# Tuning a nanobody against an EthD domain-containing protein

The starting design is a 113-residue nanobody (VHH) that sits against a helix, a loop and a strand of its target, an EthD domain-containing protein from Alphaproteobacteria. All structures and effects here are computed by a structure prediction model, not measured.

Target sequence: MSASYIVRYHGTAPDPTAFVDHYRNSHAPILQRFPGIGSLVLHKGADFTDPFPVNPGGNLLIAEMTFDDLPSLNAALASSARADARDDFREFPAFDGEVTHQAFVSERLF

Starting binder sequence: QVQLQESGGGLVQPGGSLRLSCAASGTSVELLQLGWYRQAPGKERELVASINGRGIIYYAESVEGRFTISRDNVKNTLYLQMNSLKPEDTAMYYCRDVMYNSWGQGTQVTVSS

Co-folded model of the target and the binder:
């Protein structure tokens, strides 16, 4: 089984392009230095068509980082690169919403 | 652990001024990404103004030119100077730090017609 660290930016940014650009150009290079990180995928909110009624999500961005296991994820969170990522968070453009962090133990079903 | 406490709200006439304060503890205000939010009855909370770690400031269009955000690193306090107040500025005002997702308790601003 693998582990994922998921950060959700639920809400809006007054300048969404500038927010994403900061993530891509400044934040992501810092995350690449996390020890043991396997991947980083940045999910940008998108419009979709579903023929059934659904309650659409409100996330501007979801960042998904993968690790071999939970111990590897925790080691990355304890690293100096993690501290650098926390410092960079204060550099983001304005955000009107909530930022949450959650770890998952992942199982591939197909 | 970051704690935030607002003060300075009150009742004011249209066209009047108020200065809100947000005292921070647990870390220095210059290391935070701070903002002022407001919520009027029956409405969603909205971002009014923010200042990031580099001192870059944002204002909502509805308050630009009338409100000024600032921080005092010696007093460890965030301010919102509100000038030319209008009845539509009536709301509970909160300060917030995005880094720690910390909120203050709020301070009421009422602009009476």
């Amino acid at each position: 089984m693998s582990a994922s660290y998921i950060v959700r930016y639920h809400g809006t940014a007054p300048d969404p392009t500038a927010f994403v650009d900061h993530y891509r150009n400044s934040h992501a290079p810092i995350l690449q230095r996390f020890p043991g990180i396997g991947s980083l995928v940045l999910h940008k909110g998108a419009d979709f068509t579903d023929p059934f009624p659904v309650n659409p999500g409100g996330n501007l961005l979801i960042a998904e980082m993968t690790f071999d296991d939970l111990p590897s994820l925790n080691a990355a969170l304890a690293s100096s690169a993690r501290a650098d990522a926390r410092d960079d968070f204060r550099e983001f453009p304005a955000f009107d919403g909530e930022v949450t962090h959650q770890a998952f133990v992942s199982e591939r079903l197909f | 652990q970051v704690q935030l406490q607002e003060s300075g709200g009150g009742l004011v006439q249209p066209g009047g001024s108020l200065r809100l304060s947000c005292a921070a503890s647990g870390t220095s205000v210059e290391l935070l990404q701070l903002g002022w939010y407001r919520q009027a009855p029956g409405k969603e909370r909205e971002l009014v103004a923010s200042i990031n770690g580099r001192g870059i400031i944002y204002y909502a269009e509805s308050v630009e030119g009338r409100f000024t955000i600032s921080r005092d690193n010696v007093k460890n306090t965030l301010y919102l100077q509100m000038n030319s107040l209008k009845p539509e500025d009536t709301a509970m005002y909160y300060c917030r730090d995005v880094m720690y997702n910390s909120w203050g308790q709020g301070t009421q601003v009422t602009v009476s017609s």

Numbering is sequential along each chain and follows no antibody scheme. In the binder's first recognition loop, CDR1, Glu30 makes a backbone hydrogen bond to target Arg90, and Gln33 bonds to the backbone of target Phe92 and Pro93. In CDR2, Asn52, Gly53 and Arg54 gather around target Arg90 and Glu91, while Tyr58 rests on target Pro14 and Ala94. Framework residues Tyr37 and Leu47 lie against target Asp96. From CDR3, Arg96 bonds to the backbone of target Gly97, and Val98 and Met99 meet target Phe89.

## Round 1: Q33W and M99L

What happens when the binder takes Q33W in CDR1 and M99L in CDR3?

Prediction: Predicted affinity decreases, and the start remains the working design. Gln33 bonds to the backbone of target Phe92 and Pro93, and Met99 lies against target Phe89 and Arg90. The variant cannot be placed reliably, so its contacts are unknown. Tryptophan may be too bulky to replace the amide, but leucine could also contribute.

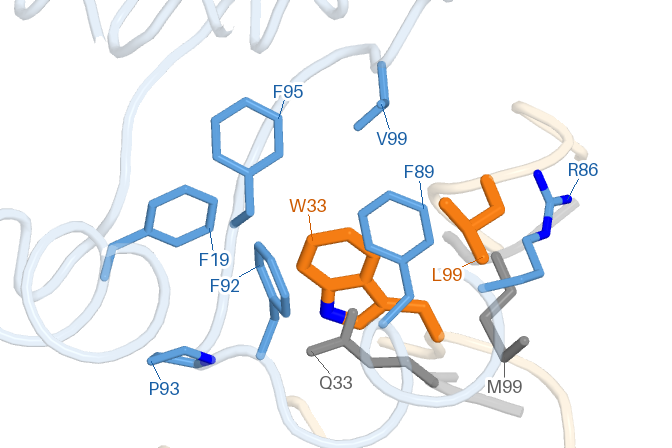
Q33W and M99L near target Phe89, Phe92 and Pro93, with old side chains in gray, new ones in orange and target residues in blue. In every panel, a dashed line is a polar contact in that particular model; a bond that most other predictions lack is treated as absent in the text.

## Round 2: M99F

How does the design respond to M99F alone in CDR3?

Prediction: The mutation is predicted to improve binding and enters the working design. Methionine touches target Phe89 and Arg90, whereas phenylalanine nestles among target Tyr9, Phe19, Phe89, Phe92 and Val99. A flat, nonpolar ring probably suits this largely aromatic pocket, enough to outweigh the contact that binder Val98 loses with target Phe89.

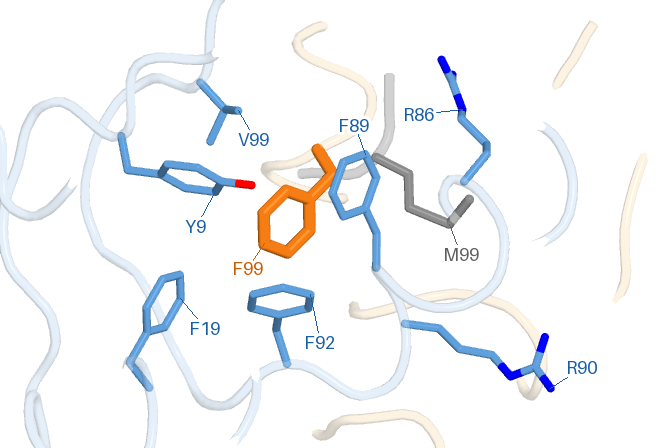
M99F with target Tyr9, Phe19, Phe89, Phe92 and Val99.

## Round 3: L31E and Q33N

What follows from pairing L31E with Q33N in CDR1?

Prediction: Predicted affinity rises sharply, and both mutations are kept. Leu31 simply leans on target Arg90, while Glu31 forms a salt bridge with it, despite the nearby negative charge of target Asp87. The shorter amide at position 33 still touches Arg90 but bonds to the backbone of target Phe89 and Phe92 instead of Phe92 and Pro93.

Elsewhere, binder Asn52 gains a hydrogen bond to the backbone of target Phe92, the Phe99 backbone bonds to target Arg86, and Trp103 meets target Glu98. The binder seems to seat more closely, though neither mutation can take sole credit.

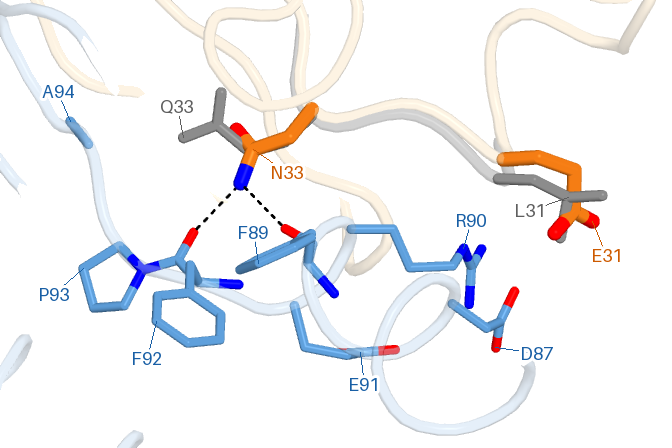
L31E and Q33N with target Asp87, Phe89, Arg90 and Phe92.

## Round 4: Y58I and F99V

Y58I in CDR2 and F99V in CDR3 exchange rings for branched side chains. What is the effect?

Prediction: The pair is computed to be strongly unfavorable and is dropped. Tyr58 covers target Pro14 and Ala94, and Phe99 occupies the aromatic pocket. No dependable arrangement emerges for the variant. The smaller side chains may leave either surface poorly covered.

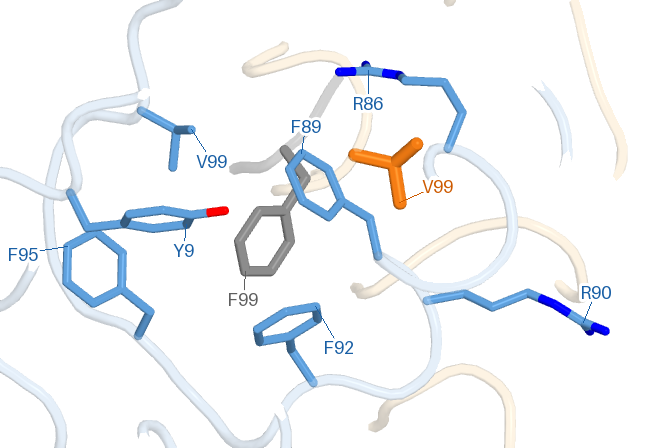
F99V with target Tyr9, Phe89, Phe92 and Phe95.

## Round 5: N33F

What does N33F do in CDR1?

Prediction: It is predicted to impair binding severely, so Asn33 stays. Phenylalanine's side chain cannot reproduce the hydrogen bonds to the backbone of target Phe89 and Phe92, and the binder's placement becomes uncertain. This single mutation suggests that the site needs a polar group, has little room for a ring, or both.

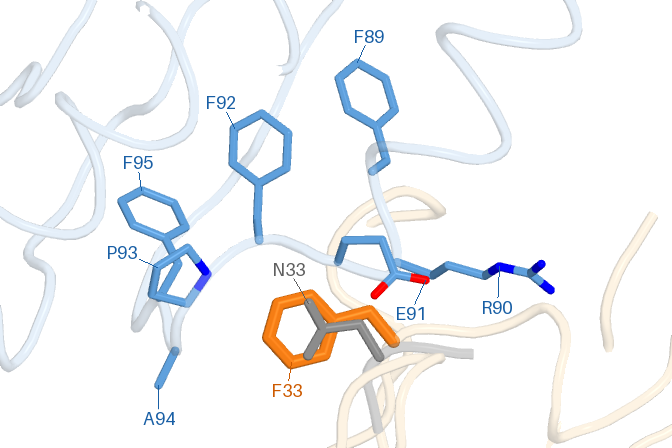
N33F beside target Phe89, Arg90 and Phe92.

## Round 6: E31L and N33Y

How does CDR1 fare with E31L, which restores leucine, together with N33Y?

Prediction: Predicted affinity falls steeply, and neither mutation is kept. The pair removes the carboxylate that meets target Arg90 and the amide that bonds to the target backbone, leaving no trustworthy model of the complex. Tyrosine can form hydrogen bonds, but its hydroxyl probably sits too far out to stand in for asparagine.

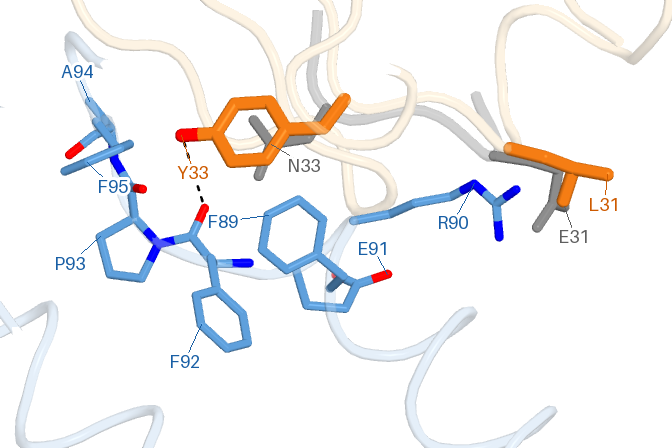
E31L and N33Y with target Phe89, Arg90 and Phe92.

## Round 7: R54K

What comes of R54K, an exchange of positive residues in CDR2?

Prediction: Predicted affinity is essentially unchanged, and the working design retains Arg54. Both side chains lie along target Glu91 and form a salt bridge with it, so either seems to supply what this site needs. Binder Tyr37 gains contact with target Asp96, while Trp103 loses contact with target Glu98.

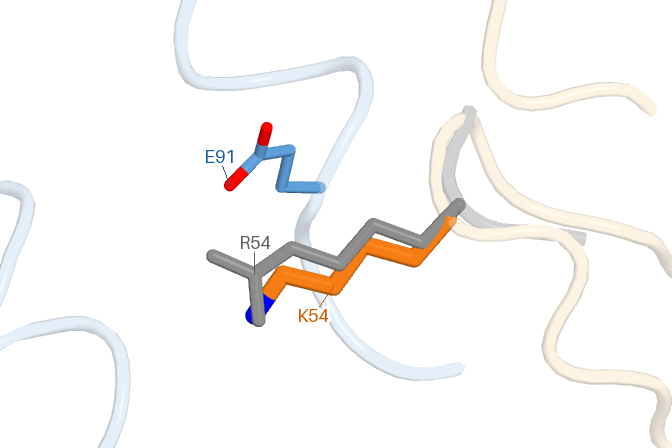
R54K beside target Glu91.

## Round 8: L32T and N33G

What happens when neighboring CDR1 residues change through L32T and N33G?

Prediction: Together they are predicted to diminish binding greatly, and they are set aside. Position 32 only grazes target Arg90 with either side chain. Gly33, however, keeps none of asparagine's steady contacts, making it the likelier cause. Binder Glu31 also loses its salt bridge, and Phe99 loses contact with target Tyr9 and Arg86, suggesting that Asn33 helps position other parts of the interface.

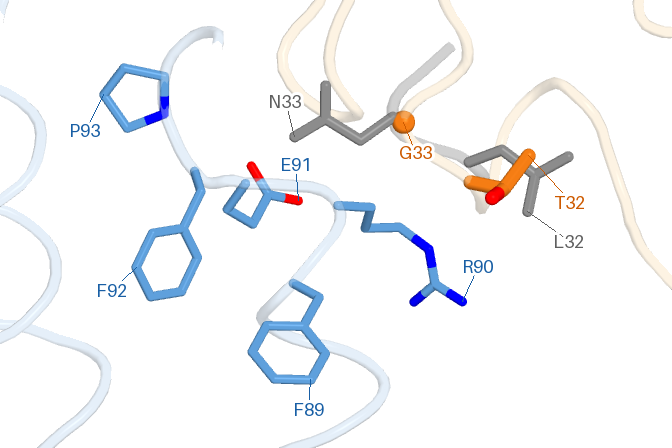
L32T and N33G near target Phe89, Arg90 and Phe92.

## Round 9: G53E

How does the design respond to G53E in CDR2?

Prediction: Predicted affinity decreases sharply, so the mutation is not carried forward. Gly53 hydrogen-bonds through its backbone to target Arg90, while the glutamate variant has no reliable placement. Repulsion from nearby target acids such as Glu91 is plausible, though no modelled contact confirms it.

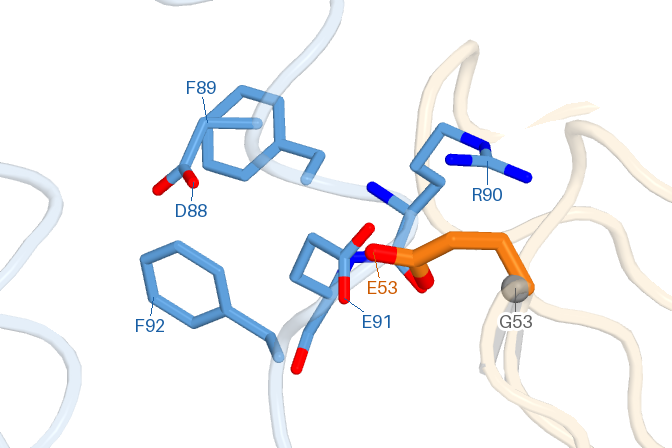
G53E laid onto the earlier design's pose, near target Asp88, Arg90 and Glu91.

## Round 10: G53R and Y100Q

What results from G53R in CDR2 combined with Y100Q in CDR3?

Prediction: The combination is predicted to boost binding and becomes the working design. Arg53 keeps the backbone-to-backbone bond with target Arg90, lies against Arg90 and Glu91, and forms salt bridges with target Asp87 and Glu91. These may offset its closeness to Arg90's positive charge. Tyr100 touches target Arg86 and bonds to its backbone, whereas Gln100 only brushes target Glu98.

Binder Glu31 trades its salt bridge for a backbone hydrogen bond to Arg90. Phe99 gains target Phe95 but releases Arg86, Asn101 bonds to the backbone of target Val99, and Trp103 leaves target Glu98. Arg53 has the more obvious new contacts, but neither mutation is tested alone.

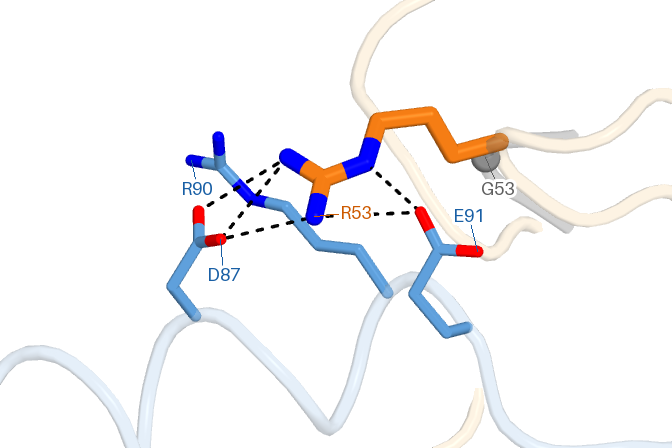
G53R with target Asp87, Arg90 and Glu91.

## Round 11: N33L and N52R

What if two binder asparagines are replaced, through N33L in CDR1 and N52R in CDR2?

Prediction: This is computed to be highly unfavorable, and both asparagines stay. Asn33 bonds to the backbone of target Phe89 and Phe92, and Asn52 to that of Glu91 and Phe92. The variant's position is unresolved. Leucine is near asparagine in size but nonpolar, and arginine may be too long for such close bonding.

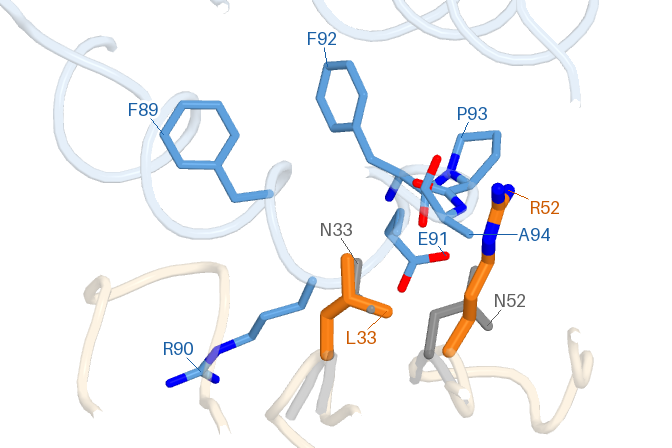
N33L and N52R laid onto the earlier design's pose, beside target Phe89, Glu91 and Phe92.

## Round 12: N33I and F99V

How do N33I in CDR1 and F99V in CDR3 affect the design?

Prediction: A large fall in predicted affinity leaves the working design as it is. The variant yields no convincing complex. Isoleucine lacks the amide that Asn33 offers the target backbone, and valine probably cannot fill the pocket as Phe99 does. As in round 4, F99V has a partner, so its own cost is unknown.

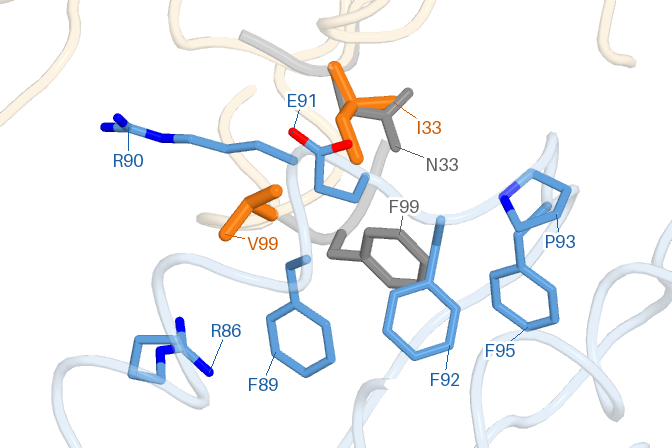
N33I and F99V laid onto the earlier design's pose, with target Phe89, Phe92 and Phe95.

## Round 13: E31W and S50W

What is the effect of adding tryptophans through E31W in CDR1 and S50W in CDR2?

Prediction: They are predicted to impair binding substantially and are discarded. Trp31 rests on target Arg90 without Glu31's backbone hydrogen bond. Ser50 hardly reaches target Ala94, whereas Trp50 spreads over target Phe92, Pro93 and Ala94. Meanwhile, binder Asn52 loses its bonds to the target backbone, and Arg53 its salt bridge with target Asp87. The added bulk appears to displace more valuable polar contacts.

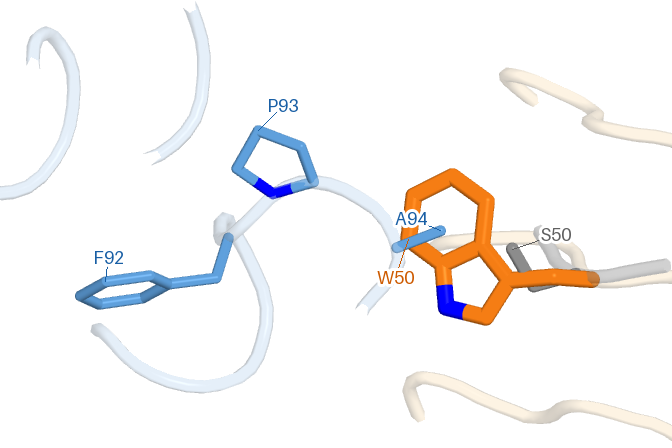
S50W with target Phe92, Pro93 and Ala94.

## Round 14: R53K

What happens when R53K puts lysine in place of arginine in CDR2?

Prediction: Predicted affinity falls markedly, so Arg53 is retained. Arginine spans target Asp87 and Glu91, but the lysine variant cannot be positioned with confidence. Positive charge alone seems insufficient, and arginine's broad, forked tip may be needed to engage both acids. Since glycine is also tolerated, a long side chain may pay here only when it makes those contacts.

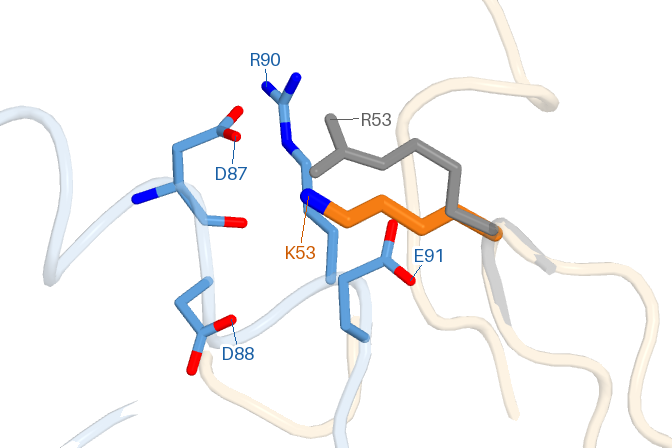
R53K laid onto the earlier design's pose, near target Asp87, Arg90 and Glu91.

## Round 15: Y58V and R96T

How does the binder fare with Y58V in CDR2 and R96T in CDR3?

Prediction: The pair is predicted to diminish binding greatly and is not adopted. Tyr58 lies over target Pro14 and Ala94, while Arg96 bonds to the backbone of target Gly97 and forms a salt bridge with target Glu98. The shorter replacements probably cannot reach these partners, although the modelled complex is too uncertain to show it.

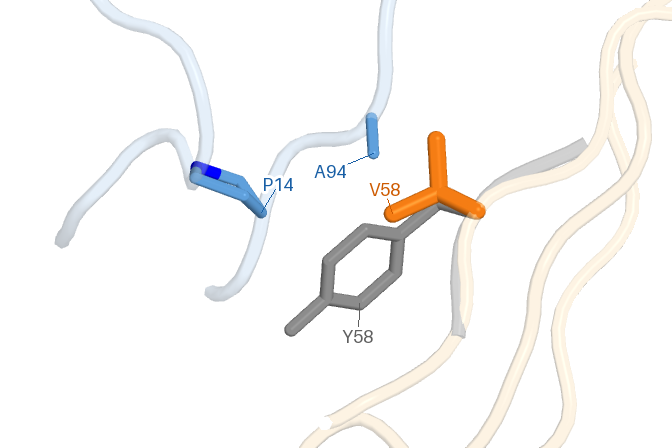
Y58V laid onto the earlier design's pose, beside target Pro14 and Ala94.

## Round 16: N52P and Y58L

What follows from N52P and Y58L, both in CDR2?

Prediction: Predicted affinity decreases steeply, and the working design is unchanged. No reliable binding arrangement is found. Proline cannot supply Asn52's bonds to the backbone of target Glu91 and Phe92, and it may reshape the loop. Leucine may cover target Pro14 and Ala94 less well than a flat ring.

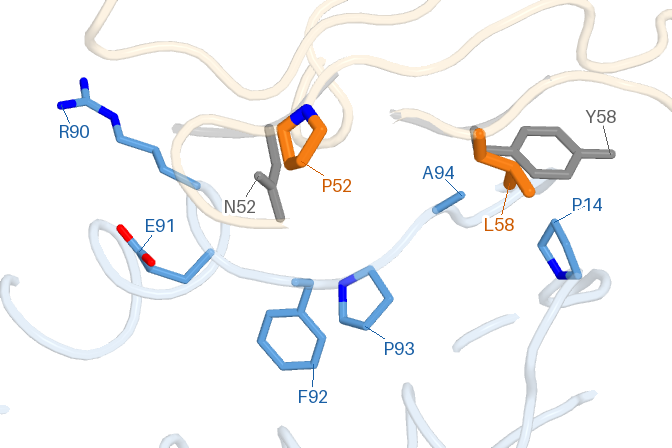
N52P and Y58L laid onto the earlier design's pose, with target Pro14, Glu91, Phe92 and Ala94.

## Round 17: Q100H

What does Q100H do in CDR3?

Prediction: The mutation is computed to be strongly unfavorable, so Gln100 stays. Glutamine makes only glancing contact with target Glu98, yet the histidine variant has no dependable placement. The contacts do not explain this result, and ring size is a poor explanation because earlier designs accommodate tyrosine here.

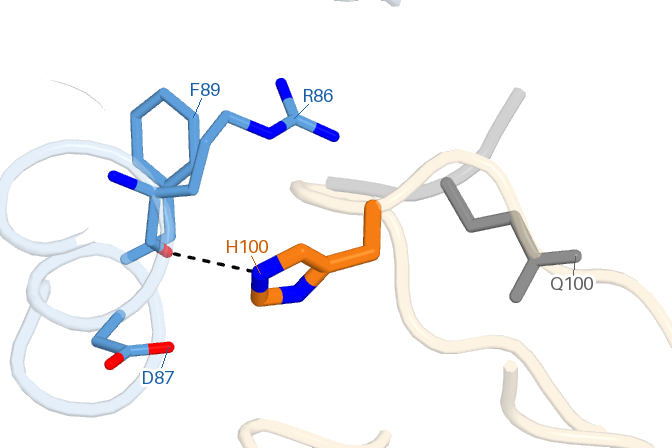
Q100H near target Arg86, Asp87 and Phe89.

## The final design

The best design overall comes from round 10 and carries L31E, Q33N, G53R, M99F and Y100Q. Its predicted affinity is far above that of the start, and its interface is modelled with confidence.

Final binder sequence: QVQLQESGGGLVQPGGSLRLSCAASGTSVEELNLGWYRQAPGKERELVASINRRGIIYYAESVEGRFTISRDNVKNTLYLQMNSLKPEDTAMYYCRDVFQNSWGQGTQVTVSS

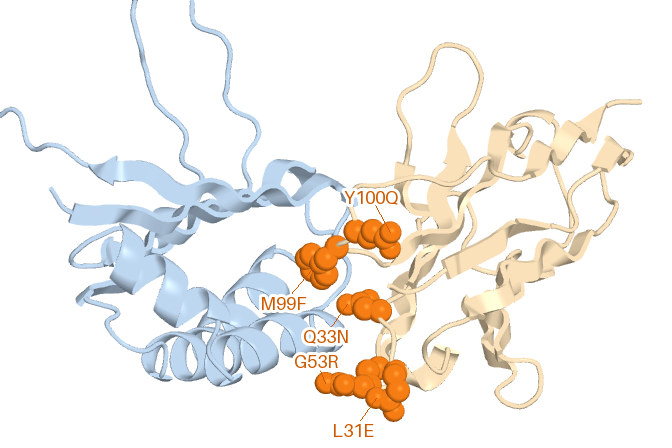
The whole final complex, with the target in pale blue, the binder in pale orange and side chains that differ from the start as orange spheres.

## What this target wants from a binder

The predictions favor phenylalanine at binder position 99, in the pocket formed by target Tyr9, Phe19, Phe89, Phe92, Phe95 and Val99. Along the target backbone from Phe89 to Phe92, they favor short amides, supplied by binder Asn33 and Asn52.

The target's acids are met by positive side chains. Binder position 53 favors arginine, facing target Asp87 and Glu91, while position 54 accepts arginine or lysine. Binder Arg96 pairs with target Glu98, Tyr58 covers target Pro14 and Ala94, and Glu31 bonds through its backbone to target Arg90, although none of these three is tested alone. Framework Tyr37 and Leu47 flank target Asp96 and are never varied.

The clearest binder changes to avoid, each predicted to impair binding by itself, are phenylalanine at 33, glutamate or lysine at 53, and histidine at 100. Paired mutations also argue, less directly, against glycine, other rings or aliphatic side chains at 33, arginine or proline at 52, branched aliphatic side chains at 58 and 99, threonine at 96, and tryptophans at 31 and 50. Overall, the predictions favor filling the aromatic pocket while preserving the hydrogen bonds beside it.